A lone tryptophan lay in a helix of the target, a Toprim domain-containing protein, near a short strand and a loop rich in isoleucine and proline. A nanobody (VHH) was modelled against this surface. All structures and binding effects came from prediction and were at best reasonable guesses, not measurements.

Target sequence: MCHLLKNDKLVQANIGGRKRGCFHIIGDLSDKILICEGFATGASLHEDSGQRVVIAFDAGNLLPVAKNIRDLSPESEIIICGDNDLSGVGQTKAREAALSIGGKILIPPIPGQDWNDVLKGENHNA

Starting nanobody: QVQLQESGGGLVQAGGSLRLSCAASGSHDEGDQVGWYRQAPGKQREFVAISFFSGTLYAGSVKGRFTISRDNAKNTVYLQMNSLEPEDTAVYYCNVLTKDMFYWGQGTQVTVSA

Numbering ran sequentially along each chain. Every substitution was made in the binder, on the best design so far, the current lead.

Round 1 tested Phe52Glu in CDR2, where the phenylalanine rested on target Ile79 and Leu106. Predicted binding favored the current lead by a wide margin. The variant had no reliable pose, suggesting that in this loop context a carboxylate could not replace the ring on a nonpolar patch.

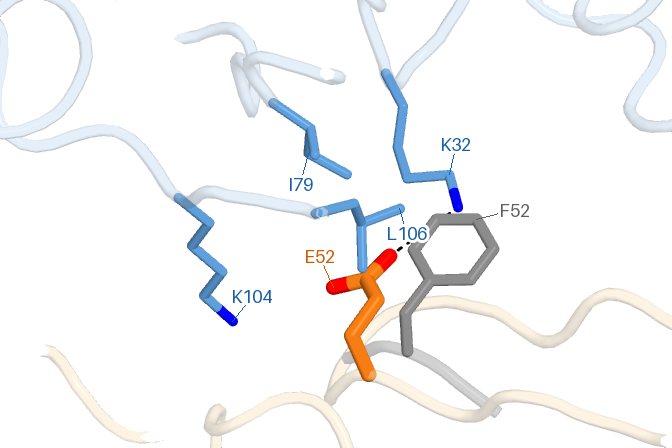
Phe52Glu near target Ile79 and Leu106, with the old side chain gray, the new one orange and target residues blue. Throughout, dashed lines are the polar contacts of just the one model drawn; a bond that most other predictions lack is treated as absent in the text.

Round 2 made Phe102Tyr in CDR3, whose ring lay against target Ile107, Pro108 and Pro109. The variant lost much of its predicted affinity and could not be placed confidently. The added hydroxyl may have lacked room or a polar partner.

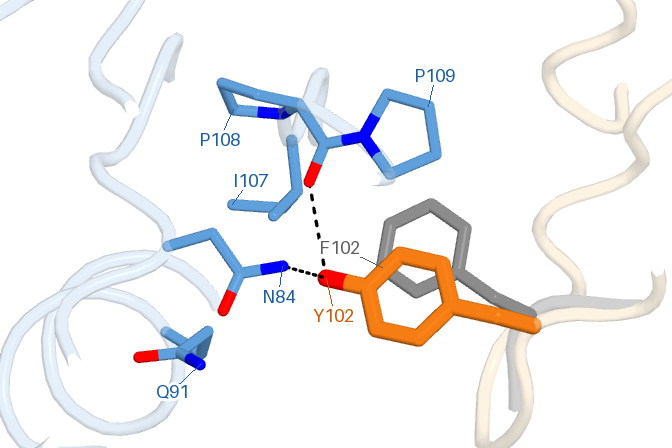
Phe102Tyr beside target Ile107, Pro108 and Pro109.

Round 3 introduced Ser54Gly at a CDR2 serine hydrogen-bonded to target Lys32. Bearing it, the binder was predicted to bind more strongly and became the current lead. Gly54 only grazed Lys32, but the backbone of binder Phe53 gained a hydrogen bond to it, perhaps because glycine let the loop adjust.

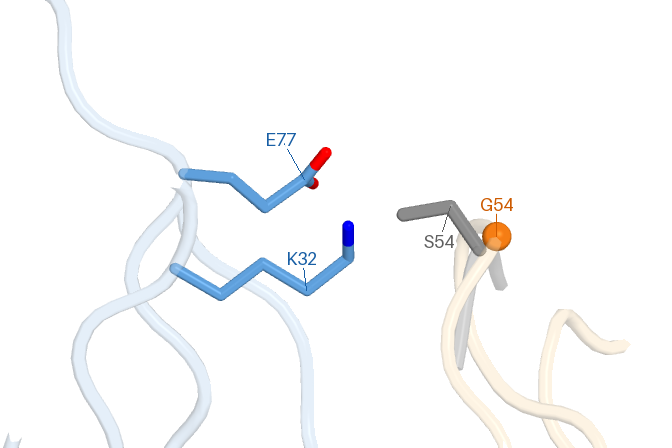
Ser54Gly near target Lys32 and Glu77.

Round 4 applied Leu97Asn to a CDR3 leucine seated on target Ile105 and Ile107. The substitution reduced modelled binding. Asn97 merely brushed those residues, and binder Asp32 lost its salt bridge to target Lys104. A polar amide probably covered the isoleucines poorly.

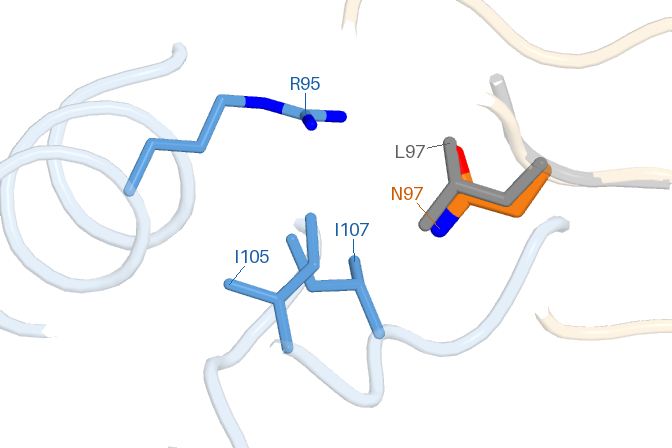
Leu97Asn beside target Arg95, Ile105 and Ile107.

Round 5 combined Gln33Val and Phe102Leu. In CDR1, Gln33 touched target Leu106 and hydrogen-bonded to the Ile107 backbone, while binder Phe102 covered target Ile107 through Pro109. The pair was predicted to be highly detrimental. No dependable pose emerged, and losing either the hydrogen bond or the ring could have been responsible.

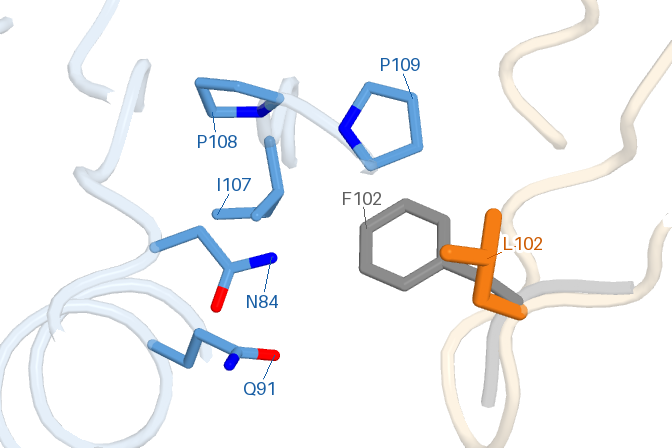
Phe102Leu laid onto the earlier design's pose, near target Ile107, Pro108 and Pro109.

Round 6 paired Gln33Trp, at the same glutamine, with Asn95Ser, at a CDR3 residue touching target Pro109. By the model's reckoning, the variant was a far weaker binder than the current lead. Its placement was uncertain. Crowding by the indole and loss of the original contacts were both plausible causes.

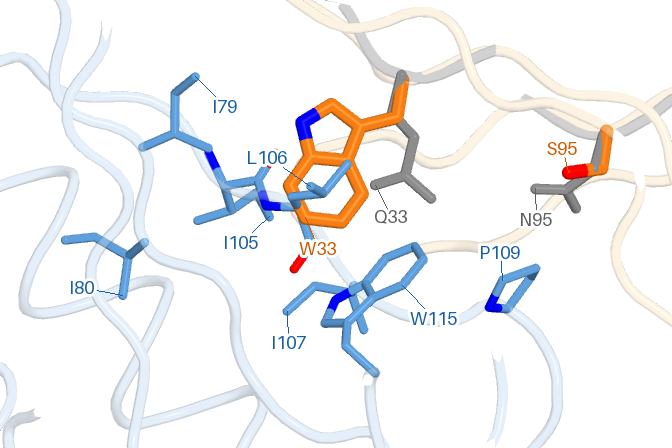
Gln33Trp and Asn95Ser laid onto the earlier design's pose, near target Leu106, Ile107, Pro109 and Trp115.

Round 7 tested Ile50Val, shortening a CDR2 side chain that met the target's tryptophan, Trp115. The predicted advantage went to the variant, which became the current lead. Val50 kept that contact, and binder Phe47 now reached Trp115 too, possibly because the smaller neighbor left room. The gain came although binder Arg45 left target Ile110 and binder Phe53 lost its hydrogen bond to target Lys32.

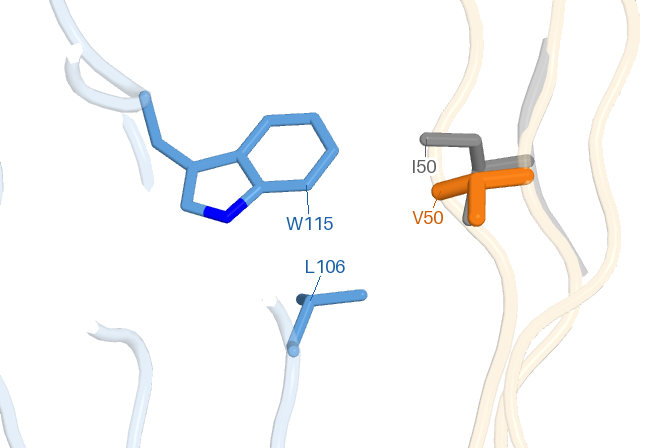
Ile50Val beside target Leu106 and Trp115.

Round 8 joined Leu57Lys, at a CDR2 leucine against target Asp48 and Ser49, with Phe102Leu over the target's prolines. Predicted affinity fell sharply, and no trustworthy pose remained. Phe102Leu, shared with round 5, was a suspect but had not been isolated.

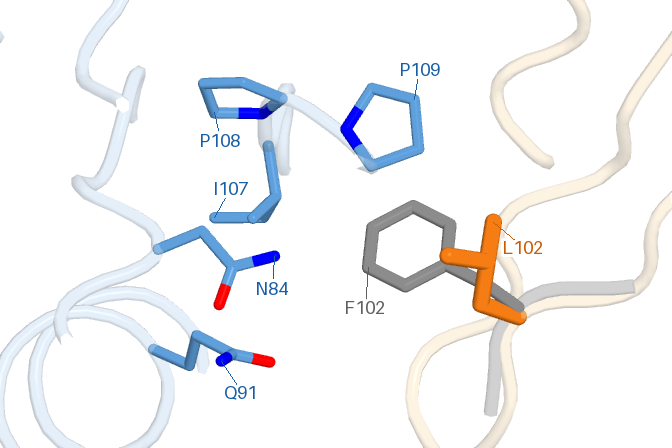
Phe102Leu laid onto the earlier design's pose, with target Asn84, Gln91 and Ile107 through Pro109.

Round 9 combined Leu97Asn, at the leucine on target Ile105 and Ile107, with Asp100Leu, at a CDR3 aspartate by then only skimming target Arg95. With both, the binder was expected to bind less strongly. Asn97 and the backbone of binder Thr98 hydrogen-bonded to Arg95, which Leu100 scarcely reached. These bonds apparently did not repay the lost nonpolar packing.

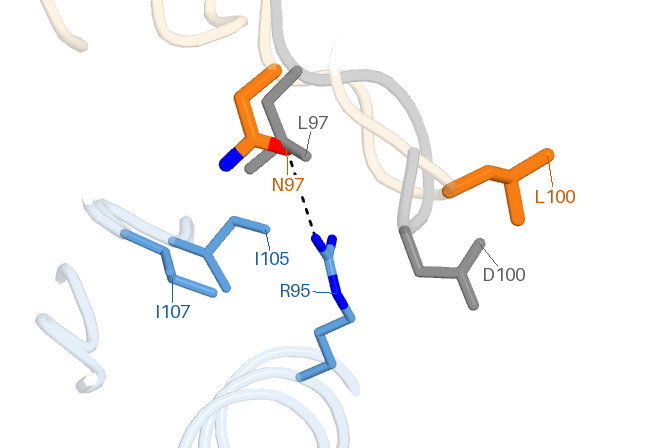
Leu97Asn and Asp100Leu near target Arg95, Ile105 and Ile107.

Round 10 made Phe52Val, at the ring on target Ile79 and Leu106, and Gly54Tyr, at the glycine grazing target Lys32. Together they greatly reduced computed binding. Without a credible pose, lost packing at position 52 could not be separated from added bulk at 54.

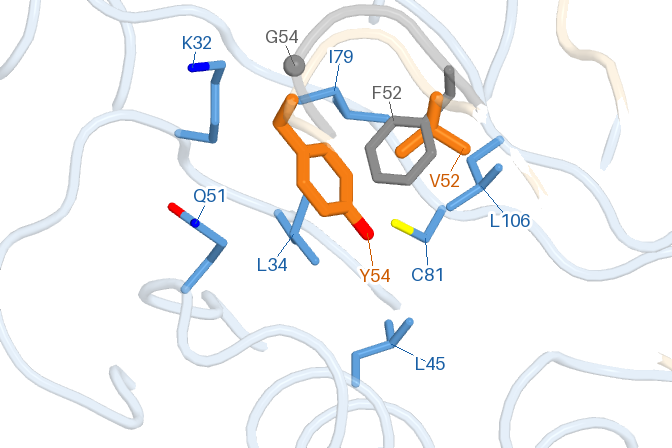
Gly54Tyr and Phe52Val laid onto the earlier design's pose, near target Lys32, Ile79 and Leu106.

Round 11 introduced Tyr58Pro and Ala59Val in CDR2. The tyrosine lightly touched target Asp48 and Leu119, and the alanine had no consistent partner. The pair was predicted to be strongly detrimental. Neither new residue added contact, while binder Phe47 lost target Leu119 and binder Val50 lost target Trp115. Proline, valine or both may have distorted the backbone supporting those contacts.

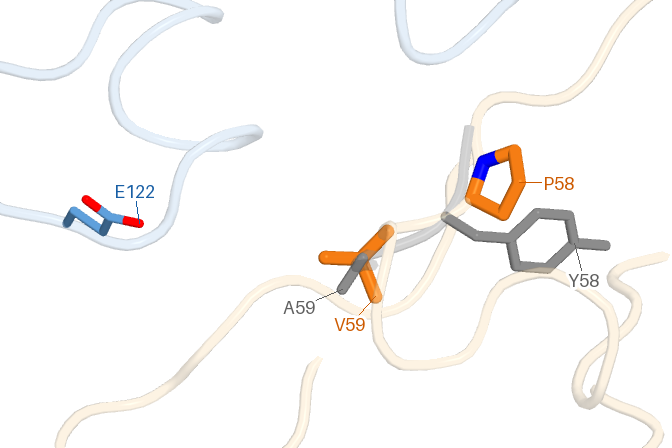
Tyr58Pro and Ala59Val with target Glu122.

Round 12 tested Asp32Asn at the CDR1 aspartate salt-bridged to target Lys104. The model rated the variant about as good a binder as the current lead, which was retained. Asn32 made no lasting contact, so the salt bridge appeared dispensable, as solvent-exposed ion pairs often are.

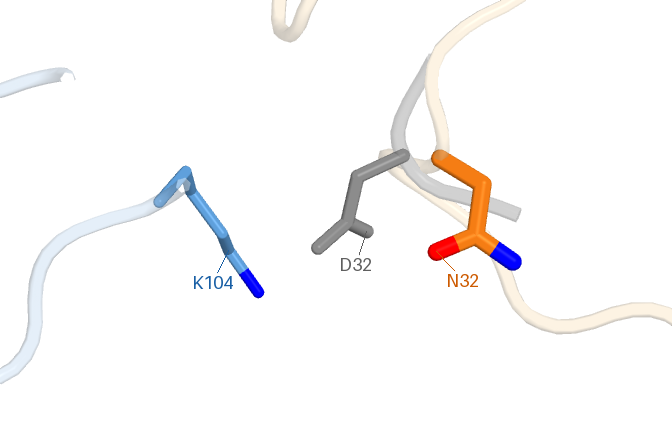
Asp32Asn with target Lys104.

Round 13 repeated Phe52Glu, now alongside Val50 and Gly54, with the ring still on target Ile79 and Leu106. The current lead held a large predicted advantage. The variant again lacked a reliable pose, suggesting that this loop still depended on the ring's nonpolar contact.

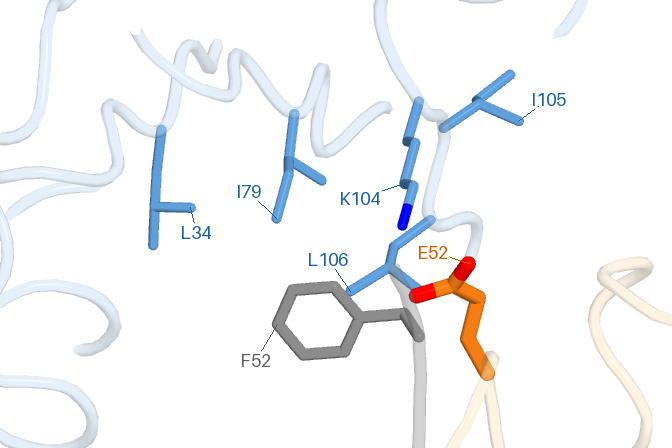
Phe52Glu near target Leu34, Ile79 and Leu106.

Round 14 combined Phe52Ile and Phe102Val, replacing the rings on the target's Ile79 and Leu106 patch and its proline loop. The variant lost a great deal of predicted affinity and had no well-defined placement. Hydrophobicity alone seemed insufficient at one or both positions.

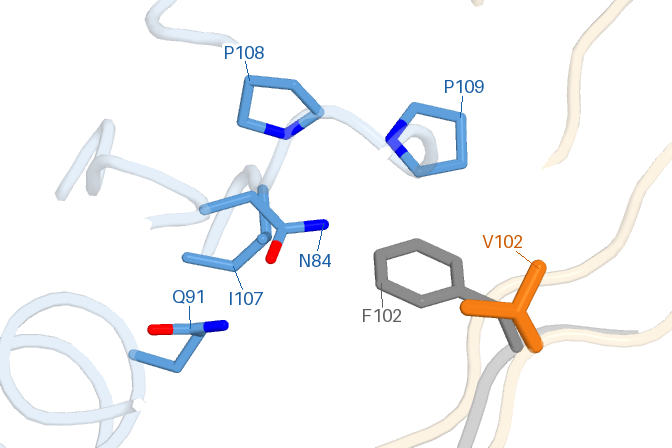
Phe102Val beside target Ile107, Pro108 and Pro109.

Round 15 paired Gly54Asn, at the fringe of target Lys32, with Lys99Tyr, at a CDR3 residue whose backbone hydrogen-bonded to target Arg95. So altered, the binder was predicted to bind less strongly. Asn54 and Tyr99 only brushed those respective partners. The missing hydrogen bond or the loss of glycine's flexibility could have accounted for the decline.

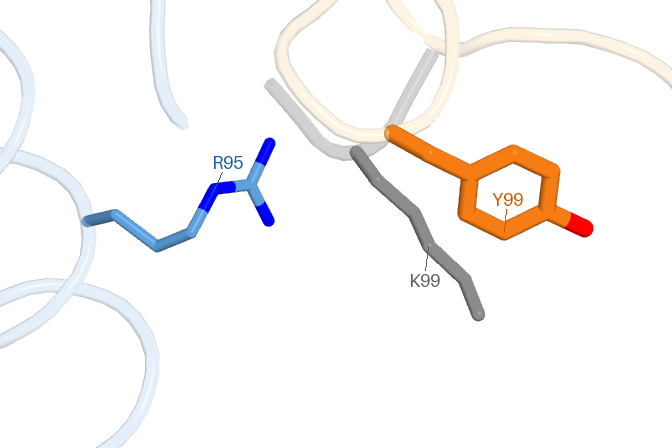
Lys99Tyr with target Arg95.

Round 16 made Phe53Gly and Gly55Leu in CDR2, where Phe53 leaned on target Lys104 and Gly55 had no stable contact. The pair boosted modelled binding and was carried forward. Gly53 made only glancing contacts, Leu55 settled against target Lys32 and Gln51, and binder Phe47 lost target Leu119. Moving bulk along the loop probably improved its fit, though neither substitution was tested alone.

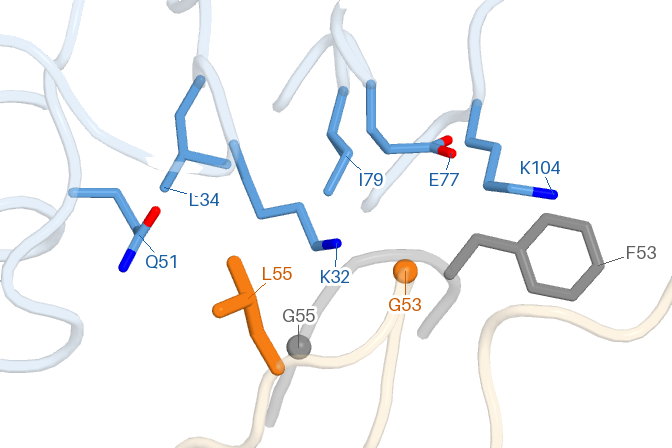
Phe53Gly and Gly55Leu near target Lys32, Gln51 and Lys104.

Round 17 applied Val50Ile, restoring the original residue against target Trp115. It was predicted to be very detrimental. Ile50 still met Trp115, but binder Phe47 shifted from it to target Leu119. Binder Asp32 also left target Lys104, while binder Phe52 gained target Lys104 and Ile105. Consistent with round 7, the extra carbon seemed to keep Phe47 off the tryptophan.

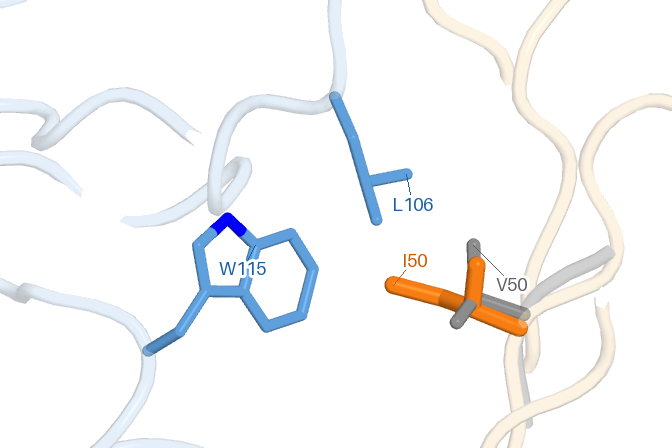
Val50Ile beside target Leu106 and Trp115.

Round 18 tested Phe52Glu on the current lead, whose ring still contacted target Ile79 and Leu106. By the model's reckoning, the variant bound about equally well, and the lead was unchanged. Glu52 lay against target Lys104 and Leu106, and binder Asp32 lost its salt bridge. Binder Leu55 traded target Gln51 for Leu34 and Ile79, while binder Val50 reached target Leu106. Leu55, absent in rounds 1 and 13, probably helped cover the patch that the ring had vacated.

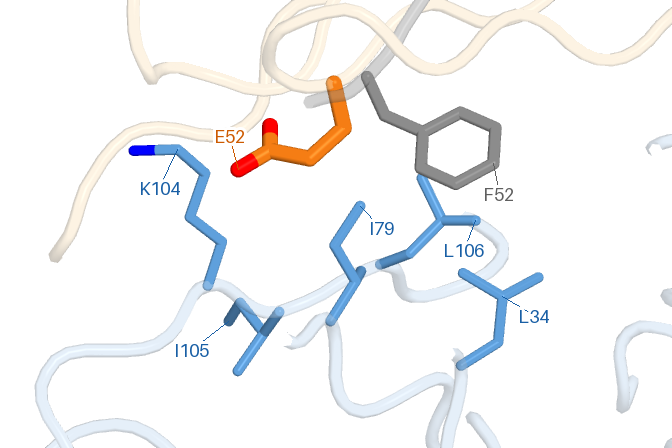
Phe52Glu near target Leu34, Ile79, Lys104 and Leu106.

The best design came from round 16. It carried Ile50Val, Phe53Gly, Ser54Gly and Gly55Leu, had a confidently modelled interface, and was predicted to bind far better than the starting nanobody.

Final sequence: QVQLQESGGGLVQAGGSLRLSCAASGSHDEGDQVGWYRQAPGKQREFVAVSFGGLTLYAGSVKGRFTISRDNAKNTVYLQMNSLEPEDTAVYYCNVLTKDMFYWGQGTQVTVSA

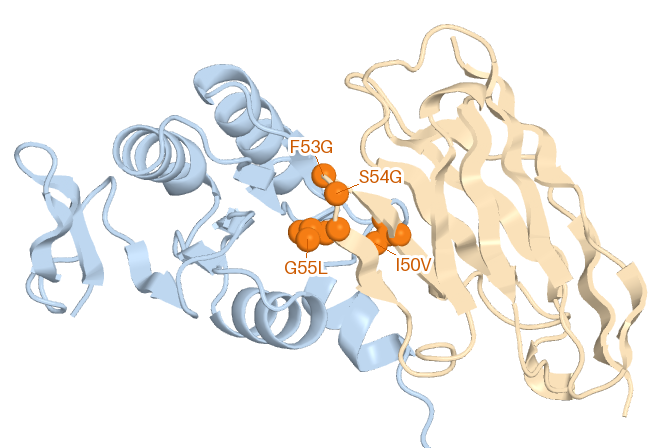
The final complex, with the target pale blue, the binder pale orange and side chains that differ from the start as orange spheres.

Overall, the predictions favored closely fitted nonpolar contacts. On the target's stretch from Ile105 to Pro109, they preferred leucine at binder position 97 and phenylalanine at 102, accompanied by Gln33 and Asn95, which were changed only in pairs. Binder framework residues Tyr37 and Trp104 also covered target Pro109. At target Trp115, they preferred valine at binder position 50, apparently leaving room for Phe47. Target Ile79 and Leu106 seemed to need nonpolar cover, from binder Phe52 or, in the remodelled loop, from Leu55 and Val50. That loop fared best with glycines at 53 and 54 and leucine at 55, whereas the charge on binder Asp32 mattered little. The predictions argued against tyrosine at 102, asparagine at 97, isoleucine at 50, the Pro58 and Val59 pair, and glutamate at 52 unless neighboring side chains could take over its packing.